The target was a bacterial 3-dehydroquinate dehydratase, an enzyme of aromatic ring metabolism. Its site was a patch of helices and loops mixing hydrophobic and charged side chains, and the binder was a nanobody (VHH). All structures and binding effects here were inferred by computation, not observed.

Target sequence: MKILLLNGVNMNMLGRRDPALYGTLTLVELEEIVSERAALIGATVVAEQSNCEGKLVDILQQTDADAVVFNAGAYSHYSYALRDCIECIAVPVVEVHMTDIYKRKEFRHTDVLADVCRARFYGNGINSYIEAVDFAVREWGKNE

Starting nanobody: EVQLVESGGGLVQAGGSLRLSCVASGIIIERNIMAWYRQPPGNERDWVATIVKKVIEYADSVKGRFTVSRDNAKNTLYLQMNSLEPEDTATYYCWDLTNKIWGQGTLVTVSS

The two are predicted to dock like this:
């Protein structure tokens, strides 16, 4: 089973803040940890990141993955382009947020991707990605 | 059989500190994705911190106040909690994400 791990806008900045406050996790480390978890449960991860909305659309339309684990970043709050893309492609998308968006400022409470995604995991940092991978393998993984 | 046993909870005044421990058996915590969660009274469990390999991640609500660490020789996970606030009152759980095993929890009460 092949999973596309897709990270959207500003996710390349992970780990570039004060480590005493934010910890040490970088995007490369996140990709490595998620890929290692997926391998333990019989999935291969390919990872991509882009700040560009249109490139994220192209990646989603062109992927040959069996499922997508997608953290769109801020685009999740307002990108109808990504929403329509997810709705029209055959590949199932599982949405991820690292933070609990409902404990943040009100404009982040709207999630225009949620009802076109097959599930959503949020508020648990990297564990939200692990839950999404586990879900995807359980739901669309072949036997064993 | 995997077991996680938390300890170190108790009653503390606001501004105080506590150190929680999670002793693991049946796993090697260095190899697993380990986390702390907490459940405030009448609420859902909230993520607090994760440690995997040498990578550490904190929830926004505890950044700068809580520190997670691991003693591999004792197979023990720690949570150092400083500058405690009444909002930190909760049952704290150790979580082995790799095997999806919860500890029994330890209660922390922060009085104002």
């Amino acid at each position: 089973m092949k999973i596309l791990l897709l990270n959207g806008v500003n996710m390349n900045m992970l780990g570039r803040r004060d480590p005493a406050l934010y910890g040490t996790l970088t995007l490369v480390e996140l990709e490595e940890i998620v890929s290692e978890r997926a391998a333990l449960i019989g999935a291969t991860v390919v990872a991509e990141q882009s700040n560009c909305e249109g490139k994220l659309v192209d990646i989603l339309q062109q992927t040959d993955a069996d499922a997508v684990v997608f953290n769109a970043g801020a685009y999740s709050h307002y990108s109808y382009a990504l929403r329509d893309c997810i709705e029209c492609i055959a590949v199932p998308v599982v949405e991820v947020h690292m933070t609990d968006i409902y404990k943040r400022k009100e404009f982040r409470h709207t999630d225009v991707l949620a009802d076109v995604c097959r599930a959503r995991f949020y508020g648990n940092g990297i564990n939200s990605y692990i839950e999404a991978v586990d879900f995807a393998v359980r739901e669309w993984g072949k036997n064993e | 059989e995997v077991q996680l046993v938390e300890s170190g909870g108790g009653l503390v005044q606001a501004g105080g500190s506590l150190r929680l421990s999670c002793v693991a058996s049946g796993i090697i915590i260095e190899r697993n994705i380990m986390a702390w969660y907490r459940q405030p009274p009448g609420n859902e469990r909230d993520w607090v911190a994760t440690i995997v390999k040498k990578v550490i991640e904190y929830a926004d609500s505890v950044k700068g106040r809580f520190t997670v660490s691991r003693d591999n020789a004792k197979n023990t996970l720690y949570l150092q909690m400083n500058s405690l606030e009444p909002e930190d009152t909760a049952t704290y759980y150790c979580w082995d994400l790799t095997n999806k095993i919860w500890g029994q929890g330890t209660l922390v009460t922060v009085s104002s």

Numbering runs sequentially along each chain, not by an antibody scheme. Each step mutated the reference, meaning the best design up to that point.

## Step 1: positions 55 and 98

In simulations of the complex, the variant with V to L at position 55 and T to S at position 98 was predicted to bind far less favorably than the reference. Binder V55 (CDR2) had rested against target L25 and E29, and T98 (CDR3) had made a backbone hydrogen bond with target R37. The variant had no reliable pose, perhaps because leucine crowded the contact.

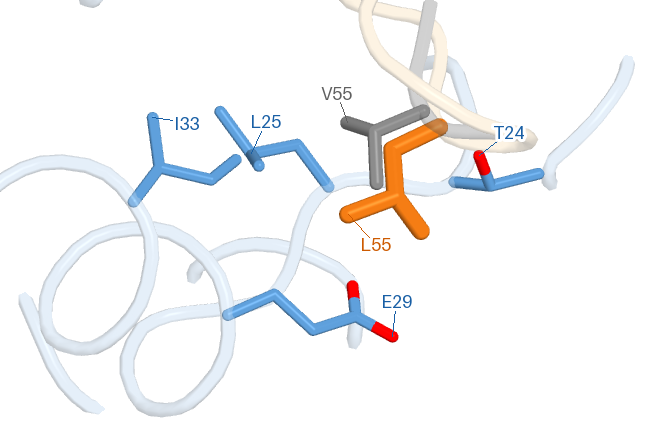
V to L at position 55 near target L25 and E29, with the old side chain gray, the new one orange and target residues blue. Each close-up shows one of several predicted models, with close polar atoms joined by dashes; the description keeps to bonds found in a majority of the models.

## Step 2: positions 53 and 57

Predicted binding after K to M at position 53 and E to F at position 57 deteriorated sharply, with no convincing placement. In CDR2, K53 had formed a salt bridge with target E36, while E57 had lain against target L25, G125 and I126, hydrogen bonding to the I126 backbone. Neither replacement can supply those polar interactions.

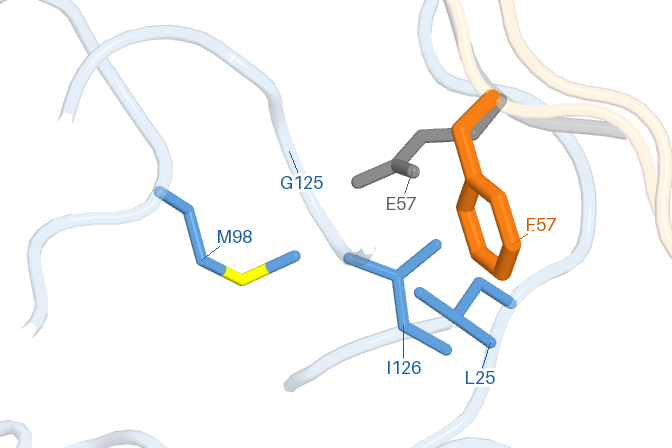
E to F at position 57, overlaid on the earlier pose, with target L25, G125 and I126.

## Step 3: positions 33 and 97

Versus the reference, the variant with I to V at position 33 and L to F at position 97 was predicted to be much the weaker binder. Binder I33 (CDR1) and L97 (CDR3) had both touched target I130, and L97 also N127. No dependable complex emerged, suggesting that shape mattered as well as hydrophobicity.

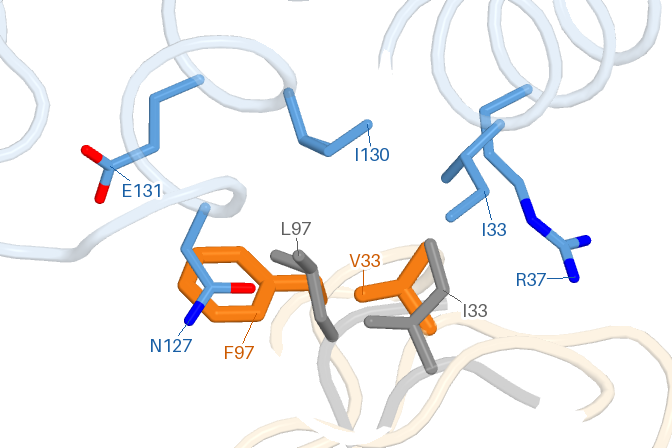
I to V at position 33 and L to F at position 97, near target N127 and I130.

## Step 4: positions 35 and 50

With A to G at position 35 and T to Q at position 50, the modelled nanobody bound far less favorably. Binder A35 (CDR1) had grazed target N127, and T50 (CDR2) had hydrogen bonded to it. The variant's pose was uncertain; glutamine may have been too long for that bond, or glycine too flexible.

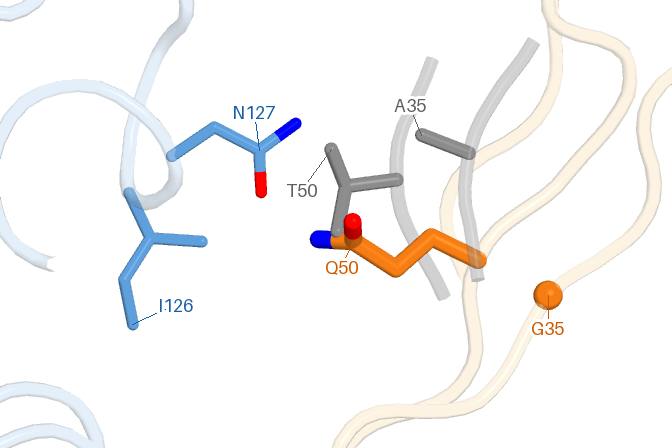
A to G at position 35 and T to Q at position 50, near target I126 and N127.

## Step 5: positions 57 and 97

Computed binding after E to D at position 57 and L to P at position 97 deteriorated greatly, leaving no trustworthy pose. Aspartate keeps the charge but may fall short of the target's I126 backbone. Proline could have distorted CDR3 where leucine had met target N127 and I130.

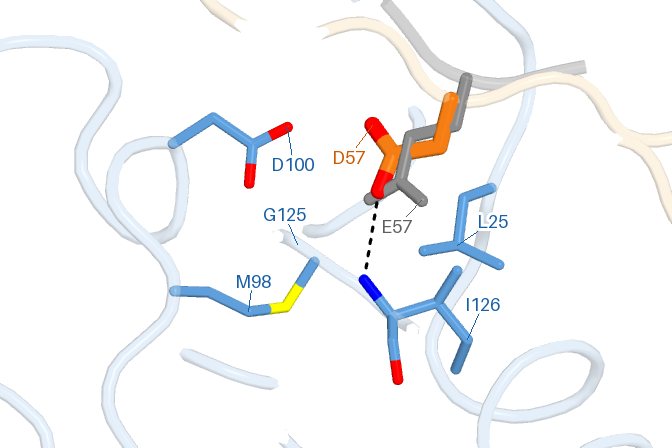
E to D at position 57, near target G125 and I126.

## Step 6: positions 35 and 97

The variant with A to Y at position 35 and L to Y at position 97 was predicted to be a far weaker binder. Both original side chains had bordered target N127, so the added rings plausibly overfilled that space. The nanobody found no settled position.

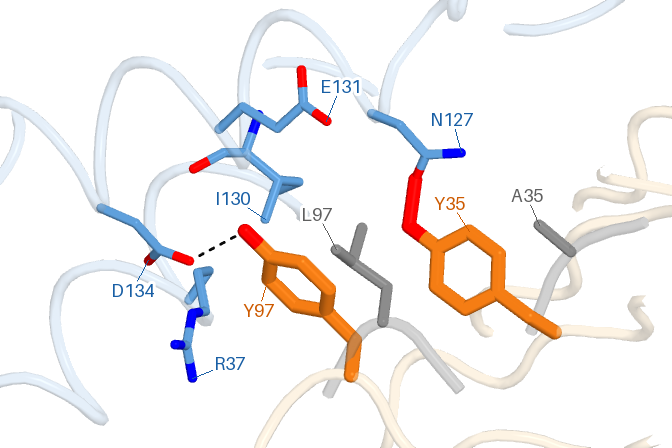
A to Y at position 35 and L to Y at position 97, near target N127 and I130.

## Step 7: positions 55 and 98

In simulations, V to I at position 55 with T to L at position 98 gave less favorable predicted binding. Binder I55 still met target L25 and E29, and L98 kept the backbone hydrogen bond with target R37. These unchanged contacts did not explain the decline.

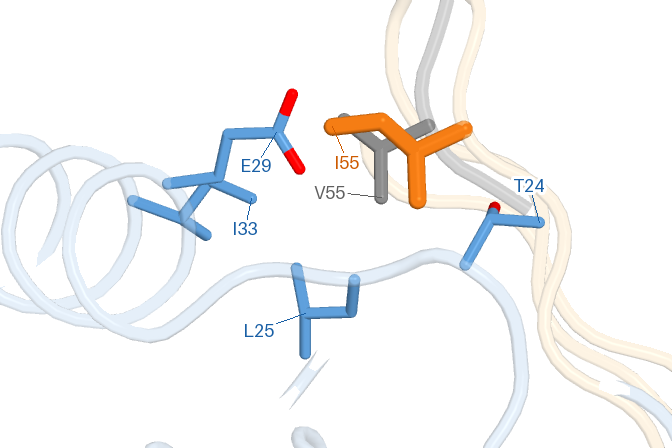
V to I at position 55, near target L25 and E29.

## Step 8: positions 58 and 98

Predicted binding after Y to W at position 58 and T to D at position 98 improved, and this variant became the reference. In CDR2, Y58 had only brushed target G23, whereas W58 covered L21, Y22 and G23. Binder D98 replaced the backbone hydrogen bond with a salt bridge to target R37. Binder I33 also reached R37, and K100 no longer sat near that like charge, although K53 lost its bridge to target E36. Either mutation could have driven the gain.

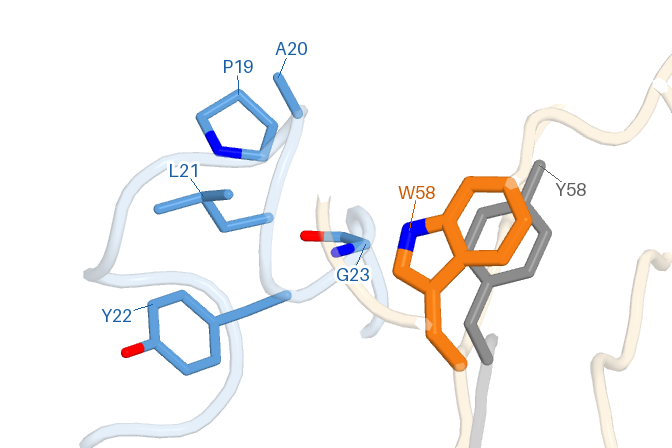
Y to W at position 58, near target L21, Y22 and G23.

## Step 9: positions 33 and 55

Versus the new reference, I to H at position 33 with V to E at position 55 was expected to make a much weaker binder. No credible pose remained. Histidine brought polarity to the contact with target R37 and I130, and glutamate may have been repelled by target E29.

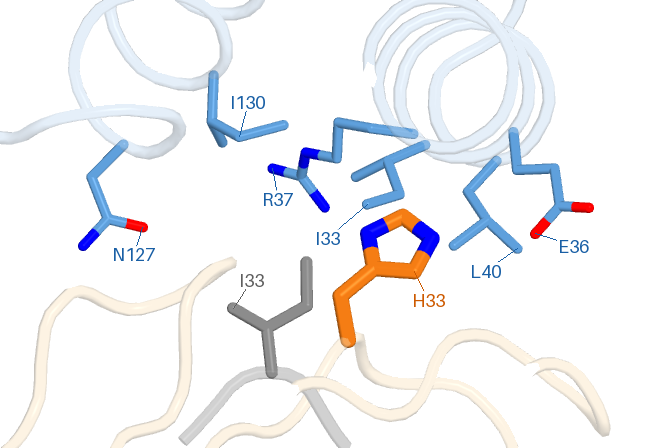
I to H at position 33, near target R37 and I130.

## Step 10: positions 32 and 97

The variant with N to R at position 32 and L to M at position 97 was predicted to bind less favorably than the reference. In CDR1, N32 had skimmed target R37, while R32 made no lasting contact, possibly through charge repulsion. Binder M97 kept target N127 and I130 and added E131. Binder K53 regained target E36, but I33 lost R37.

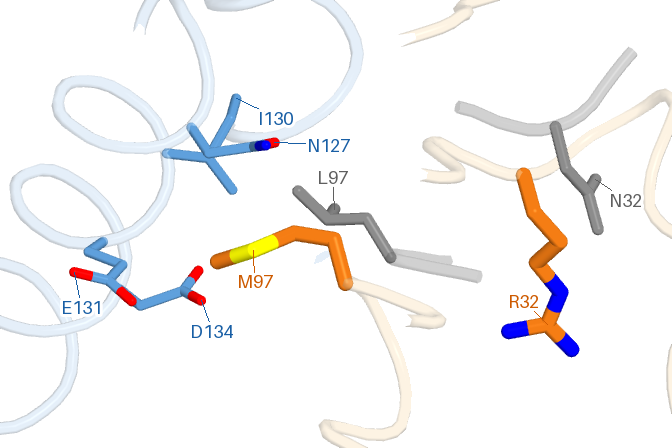
N to R at position 32 and L to M at position 97, with target N127, I130 and E131.

## Step 11: positions 33 and 57

Modelled binding after I to Y at position 33 and E to H at position 57 deteriorated severely. Binder Y33 exchanged target R37 and I130 for target I33. Binder H57 touched target L25, M98 and G125 but lost the hydrogen bond to I126, a plausible cost. Binder K100 again approached the like charge of target R37.

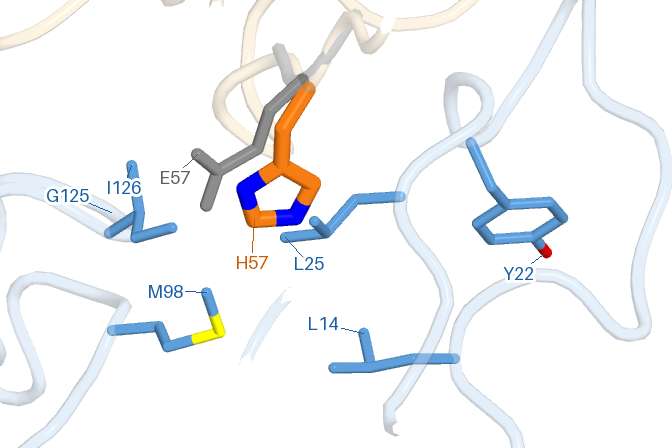
E to H at position 57, near target L25, M98, G125 and I126.

## Step 12: positions 97 and 98

The variant with L to I at position 97 and D to G at position 98 was predicted to be about as good a binder as the reference, which was retained. Binder I97, similar in size to leucine, preserved the contacts with target N127 and I130. Binder G98 traded the salt bridge with target R37 for a backbone hydrogen bond, and I33 also lost R37. The returning bridge from binder K53 to target E36 may have compensated.

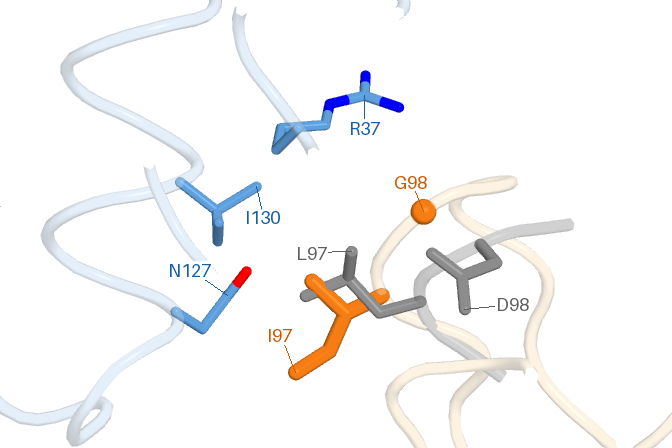
L to I at position 97 and D to G at position 98, near target R37, N127 and I130.

## Step 13: positions 52 and 100

The variant with V to I at position 52 and K to H at position 100 was computed to bind less favorably. In CDR2, I52 added target I126 to valine's contact with target I33. In CDR3, H100 gave up lysine's salt bridge with target D134 and scarcely reached R37, which binder I33 also left. Those losses may have outweighed the extra packing.

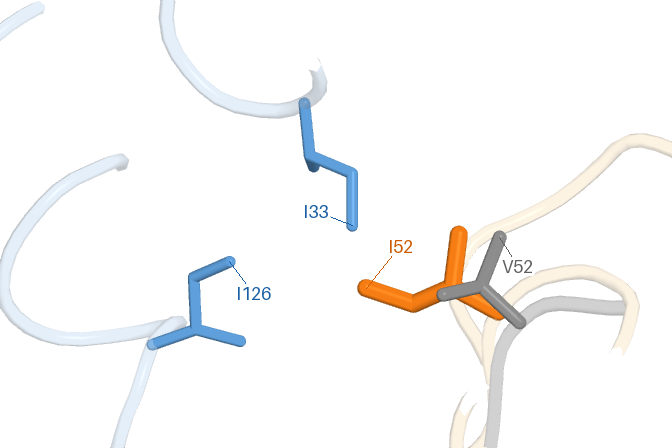
V to I at position 52, near target I33 and I126.

## Step 14: positions 31 and 97

Computed binding after R to S at position 31 and L to K at position 97 deteriorated heavily. In CDR1, S31 turned a marginal contact with target R37 into a backbone hydrogen bond. Binder K97 kept target I130 but left N127, and bridged to D134 while binder K100 lost that partner. The added charge thus seemed only to relocate a salt bridge at the expense of packing.

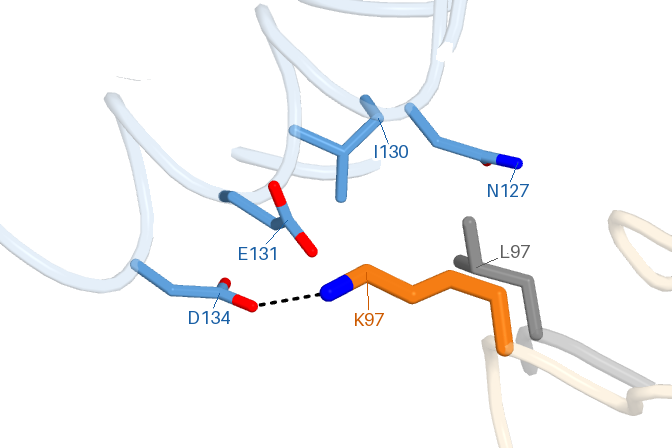
L to K at position 97, near target N127, I130 and D134.

## Step 15: positions 53 and 55

The variant with K to R at position 53 and V to A at position 55 was predicted to be the stronger binder, and became the reference. Binder K53 had lacked a stable partner, whereas R53 spanned target E32 and E36 with salt bridges, suiting its broad charged tip. Binder A55 kept target L25 and released E29.

Elsewhere, binder I33 met target I33, framework D60 bridged to target R104, and framework G64 hydrogen bonded to target A20, backbone to backbone. The smaller alanine may have let the nanobody settle closer, though its effect was not isolated.

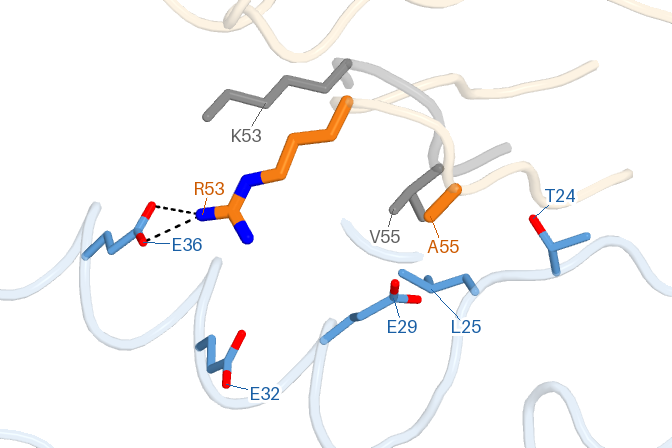
K to R at position 53 and V to A at position 55, near target L25, E32 and E36.

## Step 16: positions 33 and 57

With I to W at position 33 and E to M at position 57, the nanobody was predicted to bind far less favorably. Binder W33 kept target I33 and R37 and added I126 and I130, while W58 gained target G23. Binder M57, however, touched only target M98, losing glutamate's packing and its hydrogen bond to I126. The added hydrophobic contact apparently could not make up for this.

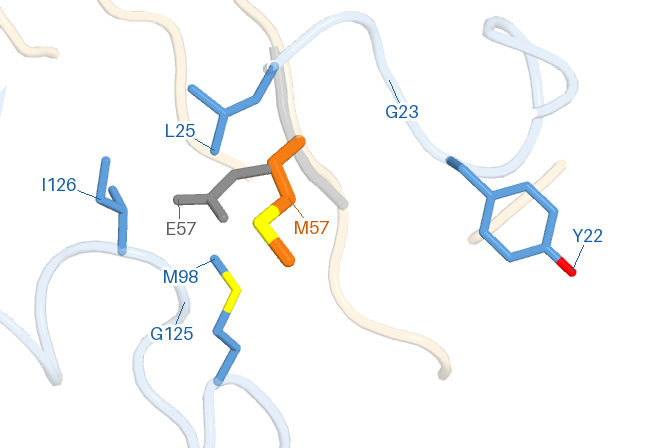
E to M at position 57, near target M98, G125 and I126.

## Step 17: positions 53 and 58

Predicted binding after R to V at position 53 and W to Y at position 58 deteriorated steeply. Short, uncharged V53 had no steady partner where arginine had bridged target E32 and E36. The binder's ring at position 58 shifted from target Y22 to G23.

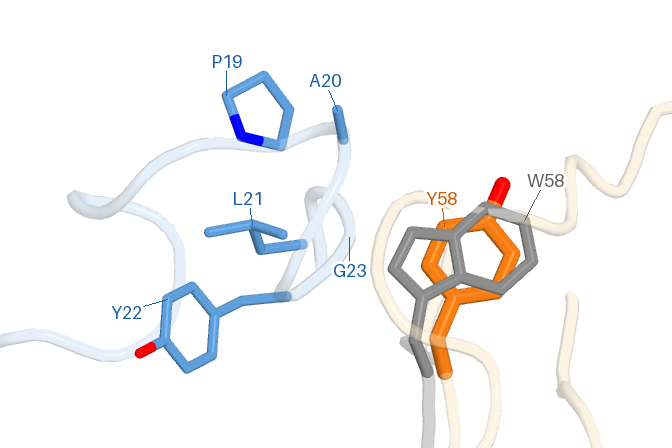
W to Y at position 58, near target Y22 and G23.

## Step 18: positions 31 and 58

Versus the reference, the variant with R to N at position 31 and W to Y at position 58 was predicted to be the stronger binder, and was carried forward. Binder N31 only grazed target R37, as arginine had, but removed a potentially repulsive charge. Binder Y58 again moved from target Y22 to G23, joined there by I56. Since step 17 shared this tyrosine, losing R53 was the likelier cause of that earlier drop.

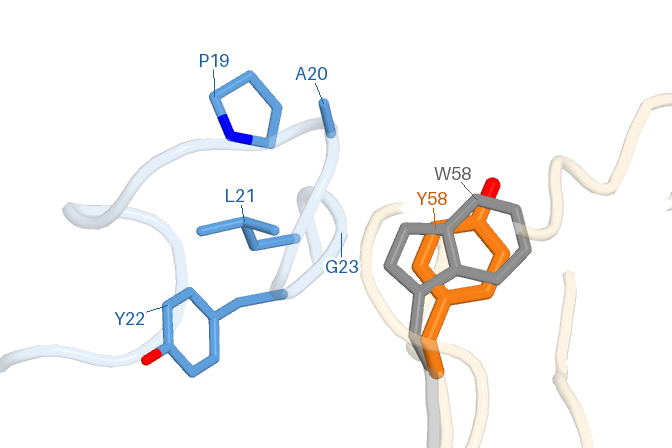
W to Y at position 58, beside target L21, Y22 and G23.

## The resulting design

The step 18 variant was the best overall, with a confidently modelled interface and far better predicted binding than the start. It carried R to N at position 31, K to R at position 53, V to A at position 55 and T to D at position 98.

Final nanobody: EVQLVESGGGLVQAGGSLRLSCVASGIIIENNIMAWYRQPPGNERDWVATIVRKAIEYADSVKGRFTVSRDNAKNTLYLQMNSLEPEDTATYYCWDLDNKIWGQGTLVTVSS

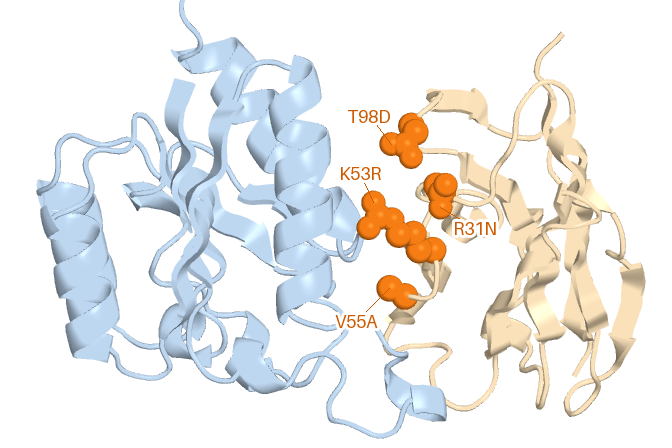
The final complex, with the target pale blue, the binder pale orange and side chains differing from the start as orange spheres.

## What the predictions favored

Mutations always came in pairs, so single-position preferences remained inferences. The predictions favored keeping binder E57 against the target's I126 backbone and I33 against target I33 and R37; every variant replacing either fared far worse. Binder position 97 suited leucine or isoleucine over target N127 and I130, and position 55 suited a small side chain beside target L25. Tyrosine and tryptophan both served at position 58.

Arginine was favored at binder position 53, near target E32 and E36, although its bridges were not among the final model's contacts. Near target R37, the favored design had neutral N31 and acidic D98, though a variant with G98 held its own. Untested contacts also carried the interface: binder I56 paired with the backbone of target T24 and L25, framework Y37 and W47 met target N124, and framework D46 and D60 bridged target K103 and R104.

The predictions argued against rings, proline or lysine at binder position 97, anything larger than valine at 55, valine at 53, and extra positive charge near target R37.